Mutating a minibinder against a SnoaL-like protein

The target was a SnoaL-like domain-containing protein from Actinomycetes.

Target sequence: MTATHEVSTRELAELVETGKIERVLFDYAYNLDMNRPDDLVALFTEDCYVAYGPDFGADGRAAYRETLDGIGTFFTATSHHVSNIVVDFSDDLTSAKVRSVLYAWHRYTKEGKADGYFFGQYHDDFVRDDEHGWRFSRRELRASGVVDFHVKKQIPIGRS

Starting minibinder: NKVDREKYHIIEAYYVDADDYNDEVIQDLADLVKDNPDVAIEVEPAIYDGVPSLFIKIFKRRQ

Structure prediction before any mutation:
């Protein structure tokens, strides 16, 4: 039996579409750290859902946009680092489930408060159309743990 | 008690275990309101996953 190194049309398409999705993930992190909430939410569908915690999240792009005013209120600086990206496409390449690893550094506006670190995962649903390309339809943040991050209950990553 | 949602929108909401809702957390929330006159906070008792908790909502005045 002879192994082949040929790449199928499907494999090439997945490679190309993965690159586009990765760009969206990186643009999210950049726009968040630059405090550019209008550019950030343009990466989302109008009817998206963003889950921040247990039984809690932003329902729709307009609601999510409003919550992003918190970034400039709570923090003077952030640095978000996304990696270990895995994409699972639908059969017709118009939707995808994407998981990635996140760690994020935060400097608080409150004088004297120690910098906070968050470690976790994004669990995302993406959709694609010809007009907008790939956009988030859902983003869920799950926590592995925190260091000096403000006290709040998180969705756990589910490690057993 | 309730924040006027016509004038304010949510910028953060979360649960905290009641045992973790200590003087430092309370002071941090007080300082946030003191330093940002356009910010309001709701705190209400809750039970999440069987644990006594507080549900905290932080709001910012609409522009």
């Amino acid at each position: 039996m002879t192994a082949t190194h040929e790449v199928s049309t499907r494999e090439l398409a997945e490679l190309v579409e993965t690159g586009k999705i990765e760009r969206v993930l990186f643009d999210y992190a950049y726009n968040l750290d630059m405090n550019r909430p209008d550019d950030l939410v343009a990466l989302f569908t109008e009817d998206c859902y963003v889950a921040y915690g247990p039984d809690f999240g932003a329902d729709g792009r307009a609601a999510y946009r409003e919550t992003l005013d918190g970034i400039g209120t709570f923090f003077t600086a952030t640095s978000h680092h996304v990696s270990n990206i895995v994409v699972d496409f639908s059969d017709d390449l118009t939707s995808a489930k994407v998981r990635s690893v996140l760690y994020a550094w935060h400097r608080y506006t409150k004088e004297g408060k120690a910098d906070g670190y968050f470690f976790g995962q994004y669990h995302d649903d993406f959709v694609r159309d010809d007009e907008h390309g790939w956009r988030f339809s859902r983003r869920e943040l799950r926590a592995s743990g925190v260091v000096d991050f403000h006290v709040k209950k998180q969705i756990p990553i589910g490690r057993s | 008690n309730k924040v006027d949602r016509e004038k304010y929108h949510i910028i953060e909401a979360y649960y905290v275990d009641a045992d973790d809702y200590n003087d430092e957390v309370i002071q941090d929330l007080a300082d946030l309101v003191k330093d940002n006159p356009d910010v309001a906070i709701e705190v209400e008792p809750a039970i999440y996953d069987g644990v006594p908790s507080l549900f905290i909502k932080i709001f910012k005045r609409r522009q």

All structures and effects described here are a model's predictions, plausible but unverified by experiment.

The Q27→L/L32→A/I58→K design was predicted to bind far more weakly than the baseline, meaning the best design so far, here the starting sequence. Q27 had only grazed target K110, but L32 in the binder's helix and I58 in its third strand had both rested against target F74. No reliable pose emerged, so there were no new contacts to inspect. Shrinking one partner of that aromatic ring and charging the other may have spoiled a hydrophobic patch.

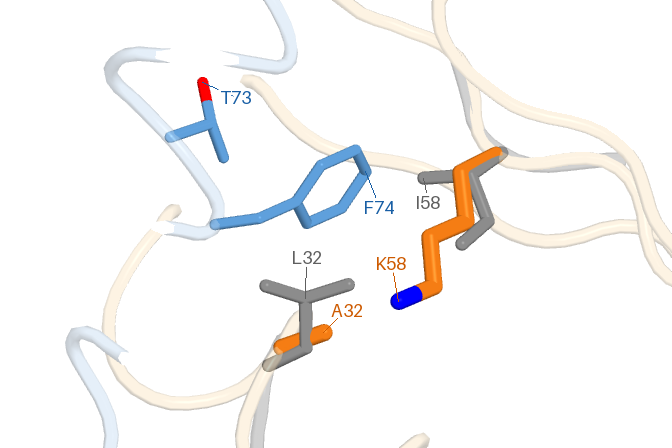
L32→A and I58→K near target T73 and F74, overlaid on the baseline pose, with old side chains gray, new ones orange and target residues blue. Here and below, any dashes link polar atoms that lie close in one sampled model; the text goes by what most predictions agree on, which may be fewer bonds.

Per the model, H9→K/E12→F/F55→L probably lowered affinity. K9 traded histidine's hydrogen bonds to target E66 and D69 for a salt bridge with D69. F12 touched target F74 and F75 but gave up the salt bridge to K152, while L55 leaned on target F56. The binder shifted, and its Y15 lost a backbone hydrogen bond to target K153, a loss the new packing perhaps could not repay.

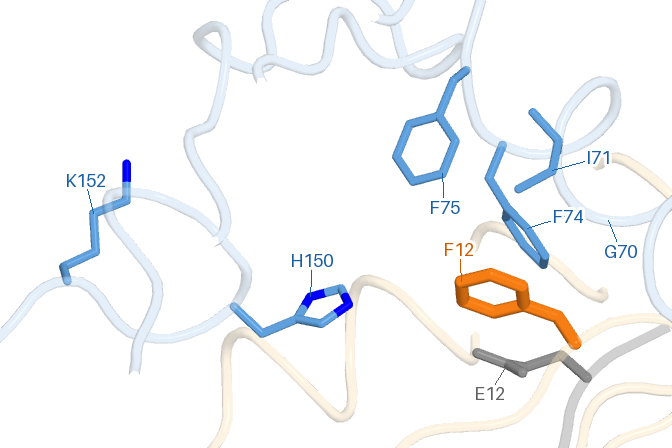
E12→F among target F74, F75, H150 and K152.

Following I10→L/S53→G/R62→E, predicted binding was sharply reduced, and the binder could not be placed with confidence. I10 and S53 had scarcely reached the target, whereas R62, in a binder loop, had formed a salt bridge with target E66. Reversing that charge would put two acids together, a plausible source of harm.

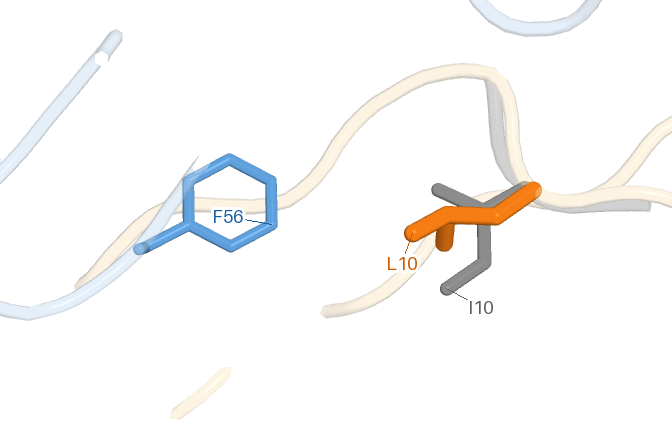
I10→L near target F56, overlaid on the baseline pose.

When I11→F/A13→S/Y48→R was introduced, modelled binding was greatly weakened, leaving no dependable pose. I11, on the binder's first strand, had nestled against a target helix at D69, G70, T73 and F74, where a phenyl ring may not fit. A13 had touched target F56, and Y48 had lain against target P54 and K153, whose positive charge could repel arginine.

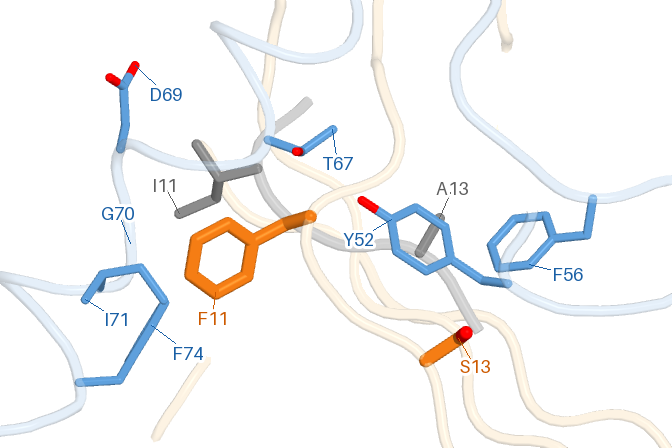
I11→F and A13→S with target F56, D69, G70 and F74.

The I10→E/A13→V/D28→Q design was expected to bind much less tightly than the baseline, and its placement was uncertain. D28, in the binder's helix, had formed salt bridges with target K110 and K113, which neutral glutamine cannot do. The other mutations put an acid near target E66 and a larger side chain beside target F56, so any of the three could have mattered.

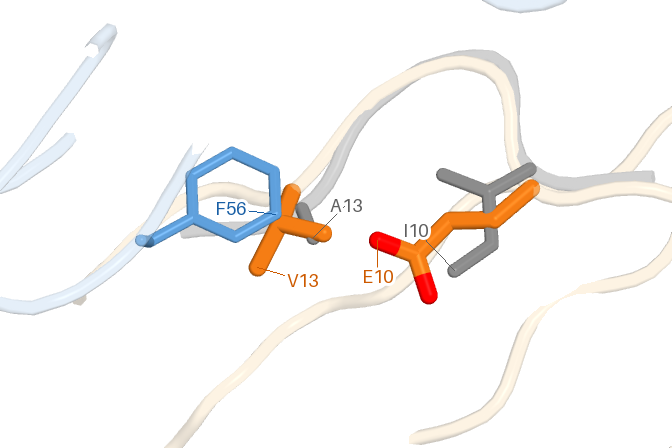
A13→V and I10→E near target F56, overlaid on the baseline pose.

According to the model, I10→W/L32→V/I58→F probably reduced affinity. W10 spread across target Y52, F56, G57, A58 and T67, far beyond isoleucine's reach, and V32 and F58 both stayed on target F74. Binder V25 lost touch with target V151, but the contacts did not clearly explain the decline. More contact need not mean a better fit.

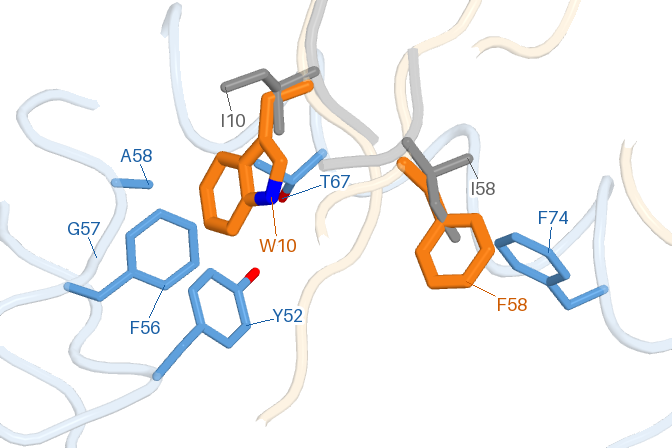
I10→W and I58→F with target Y52, F56, T67 and F74.

After I10→V/V25→A/R62→H, computed binding fell steeply and no convincing pose remained. Valine trimmed a side chain that had hardly touched the target. Alanine shortened the helix residue that had met target V151, and histidine, usually uncharged, was probably a poor substitute for arginine opposite target E66.

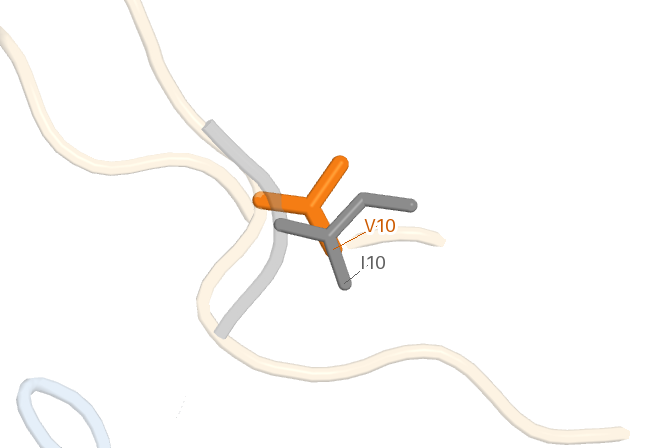
I10→V, with no target residue close enough to be drawn.

With I10→Q/V39→R/I58→W added to the baseline, predicted binding was much weaker, and the model did not settle on a pose. V39, on the binder's second strand, had just brushed target T73, and I58 had packed against target F74. Arginine and tryptophan may have crowded this end of the target helix or disturbed the binder's own fold.

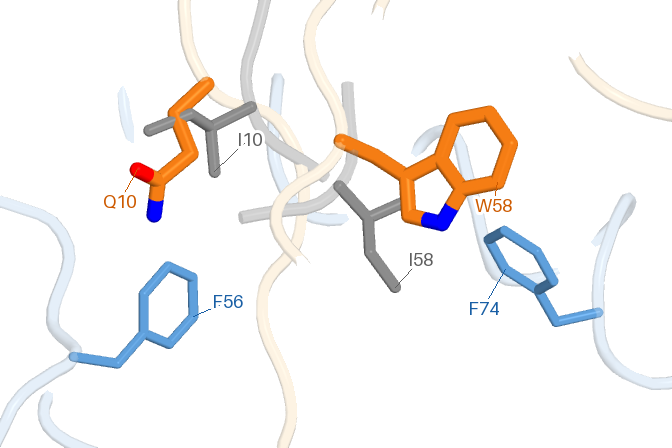
I10→Q and I58→W near target F56 and F74.

The A13→V/S53→G/K60→F design was predicted to bind less tightly than the baseline. V13 still touched target F56, G53 made no lasting contact, and F60 exchanged lysine's hydrogen bond to target T73 for packing on D69. Binder E12 lost its salt bridge to target K152, and Y15 its backbone bond to target K153. These lost polar contacts may account for the drop.

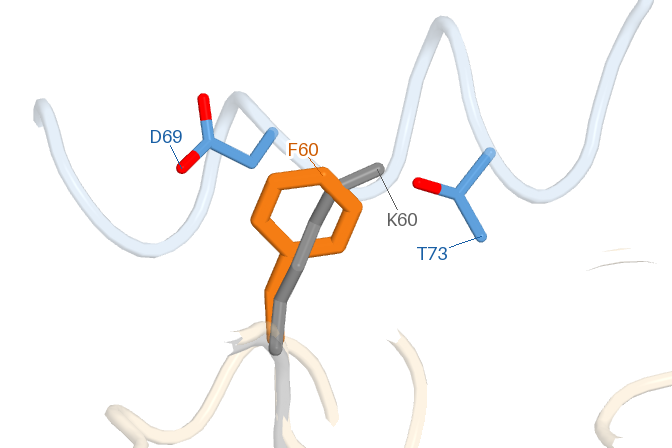
K60→F beside target D69 and T73.

In the model, I11→V/D20→N/D28→N probably cut affinity severely, and the pose became unreliable. D20 had touched target V151 from a binder loop. Although each mutation looked conservative, together they shortened the side chain lying on the target helix and removed the charge facing target K110 and K113. Keeping a residue's rough shape does not preserve its chemistry.

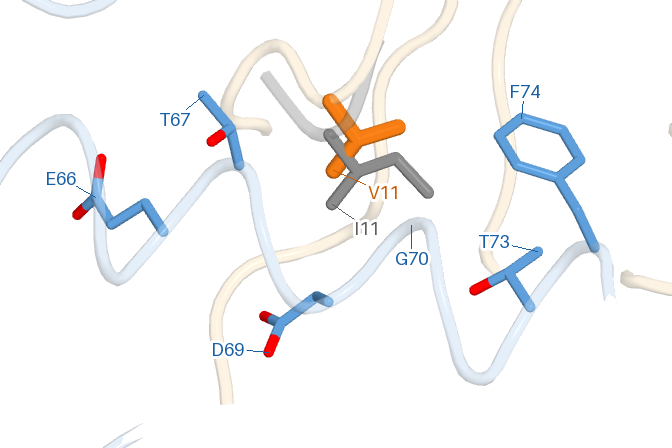
I11→V against target D69, G70, T73 and F74.

Following I11→K/A13→I/Y14→Q, modelled binding was greatly reduced, with no trustworthy pose. Lysine brought a charge into the close packing around target G70 and F74, isoleucine added bulk beside target F56, and glutamine removed the ring that had lain along target K152. All three altered the first strand, which seemed to carry much of the interface.

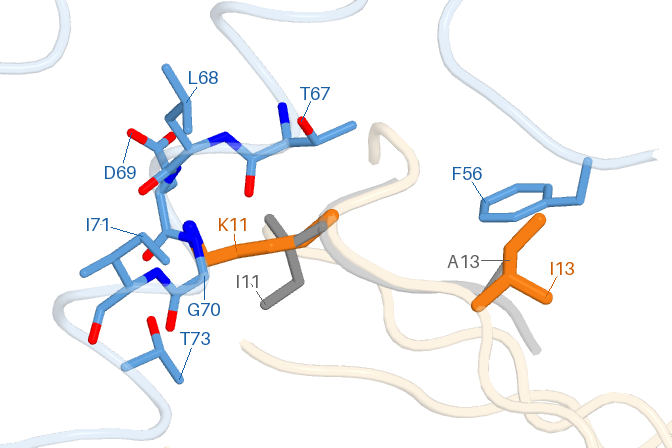
I11→K and A13→I near target F56, D69, G70 and T73, overlaid on the baseline pose.

When E12→Q/I41→V/K57→T was introduced, predicted binding was greatly improved, and this design became the baseline. Q12 gave up the salt bridge to target K152 but stayed on F74, reached H150 and V151, and hydrogen-bonded to H150. Binder I10, Y14 and Y15 gained packing on target F56, V151 and P54, respectively, while V25 left V151. A neutral amide may suit this partly hydrophobic spot better than an acid. Positions 41 and 57 had no steady target contact before or after, but could have helped indirectly.

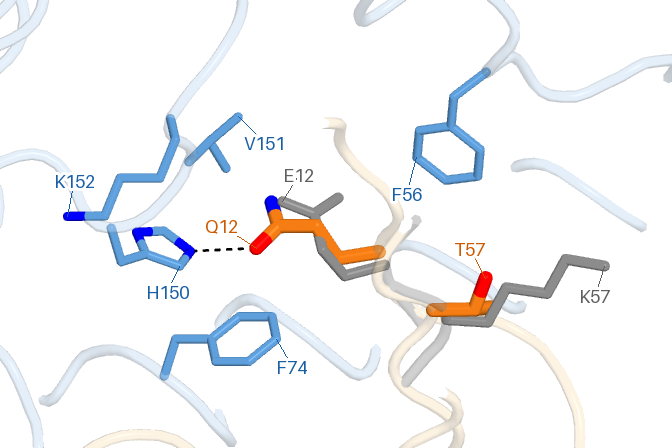
E12→Q and K57→T with target F56, F74, H150, V151 and K152.

The I10→L/Y15→E/D31→N design was expected to bind far more weakly than this new baseline, and it lacked a credible pose. Y15 had packed against target P54, D55 and K153 and hydrogen-bonded to D55, so glutamate replaced a well-connected ring with a charge that D55 could repel. Asparagine also removed the charge D31 had paired with target K110, and leucine reshaped the contact with target F56.

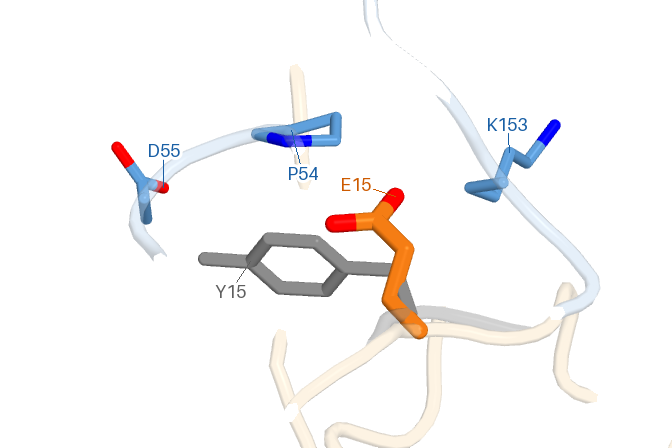
Y15→E near target P54, D55 and K153, overlaid on the baseline pose.

Per the model, A13→G/I26→K/I56→V probably raised affinity, and all three mutations were carried into the baseline. G13 only skimmed target F56, while binder F55 now packed against that ring and V25 met target K152. Removing alanine's methyl group may have let the surfaces settle together. Positions 26 and 56 stayed without steady target contacts, though their contribution could not be separated from glycine's.

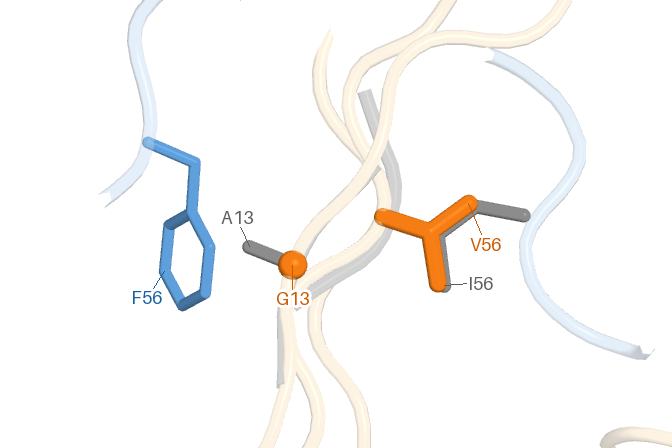
A13→G and I56→V near target F56.

After Y14→H/Y15→L/K60→F, computed binding dropped heavily and the pose was in doubt. The two tyrosines had covered target V151, K152, P54, D55 and K153. Histidine offers less surface, and leucine has no side-chain hydrogen bond to give D55. Phenylalanine likewise could not replace the bond from K60 to target T73.

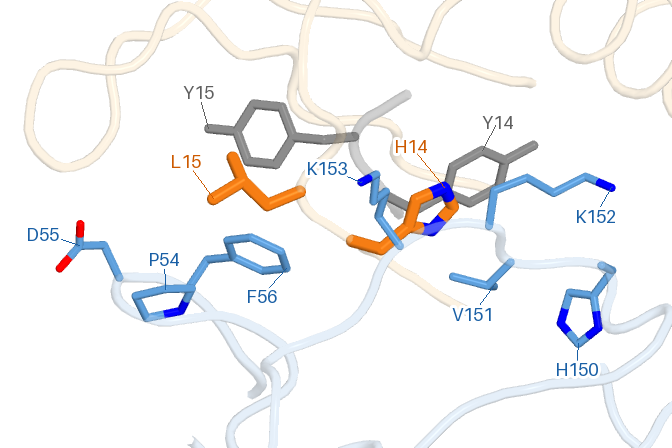
Y14→H and Y15→L with target P54, D55, V151, K152 and K153.

When G13→A/N22→D/K26→I was introduced, predicted binding was markedly weakened. A13 pressed on target F56 again, and binder V16 and V25 picked up target V151, but Q12 and Y14 lost V151 and Y15 lost target P54. Neither position 22 nor 26 made steady contact. This fitted the idea that even a methyl group at 13 displaces the strand, although restoring I26 and adding D22 left the cause open.

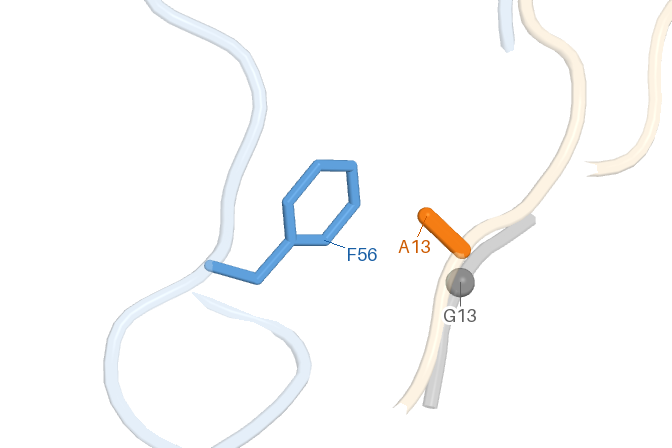
G13→A beside target F56.

The Q12→W/G13→M/D17→Q design was predicted to bind much less tightly than the baseline. W12 left target F74 and V151 for Y52, F149 and H150, M13 lay against target Y52 and F56, and Q17 lost aspartate's salt bridge to target K153. The binder moved, pulling I10 off target F56 and Y15 off target P54 and D55. The bulky pair seemed to win new contacts at the expense of established ones.

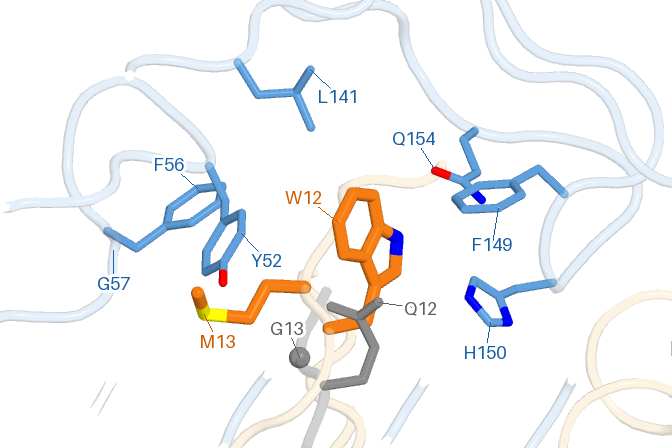
Q12→W and G13→M among target Y52, F56, F149 and H150.

According to the model, Q12→E/D28→N/R62→Y probably lowered affinity a great deal, and no pose was well supported. An acid returned to the spot beside target F74 and V151, while the charges paired with target K110, K113 and E66 disappeared. The starting design had held a pose with E12, so the lost salt bridges were plausibly part of the trouble.

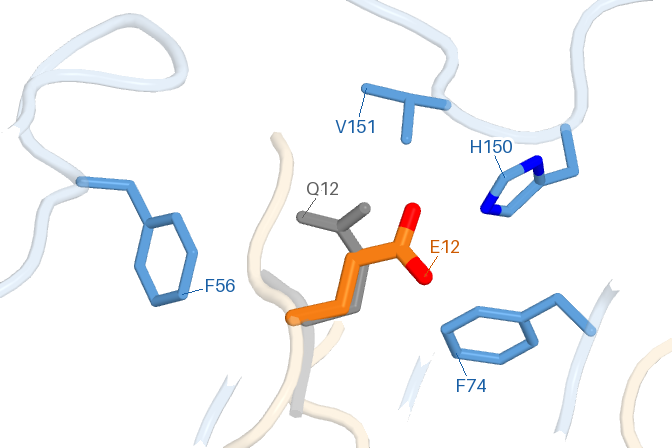
Q12→E near target F74, H150 and V151, overlaid on the baseline pose.

Following Y14→M/D17→I/D28→A, modelled binding was strongly reduced, and the binder's position was unresolved. Methionine replaced the ring against target V151 and K152, and the other mutations removed the acids paired with target K153, K110 and K113. Nonpolar side chains were probably poor partners for those lysines' charged tips.

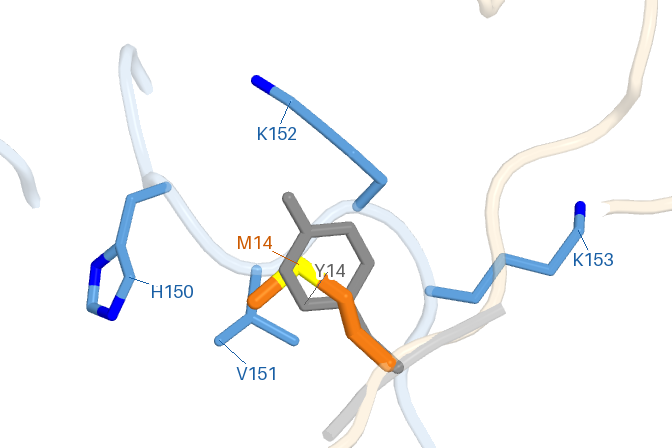
Y14→M near target V151, K152 and K153, overlaid on the baseline pose.

The best design overall combined E12→Q/I41→V/K57→T with A13→G/I26→K/I56→V. It had a confidently modelled interface and was predicted to bind far better than the start.

Final sequence: NKVDREKYHIIQGYYVDADDYNDEVKQDLADLVKDNPDVAVEVEPAIYDGVPSLFVTIFKRRQ

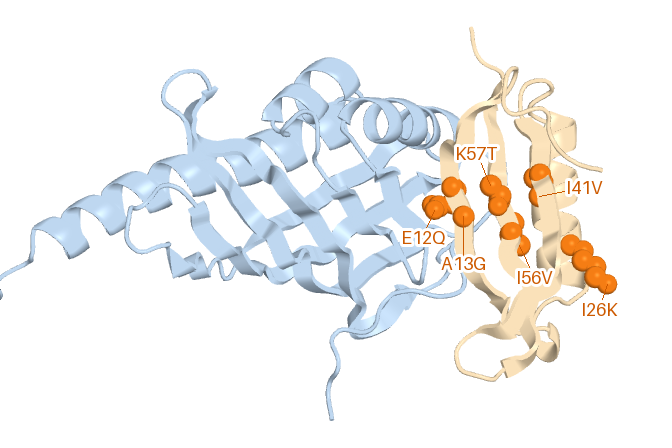
The final complex, with the target pale blue, the binder pale orange and side chains that differ from the start as orange spheres.

Because mutations always came in threes, the preferences at single positions remain inferences. The predictions favored a binder whose first strand carried the interface: isoleucine at 11 against target G70 and F74, neutral glutamine at 12 by target F74 and V151, and glycine at 13 beside target F56. They favored tyrosines at 14 and 15 along target V151 to K153, with Y15 also reaching target P54 and D55 and bonding to the backbone of K153. Hydrophobic L32 and I58 flanked target F74, I10 and F55 met target F56, and Y48 lay on target P54 and K153.

Around this core, the predictions favored complementary polar groups: binder D17, D28 and D31 for target K153, K113 and K110, binder R62 for target E66, and hydrogen bonds from binder H9 to target E66 and D69 and from K60 to target T73. They disfavored designs that removed those charges, replaced the tyrosines, altered I11, or put aromatic bulk at 10 to 12 or anything larger than glycine at 13.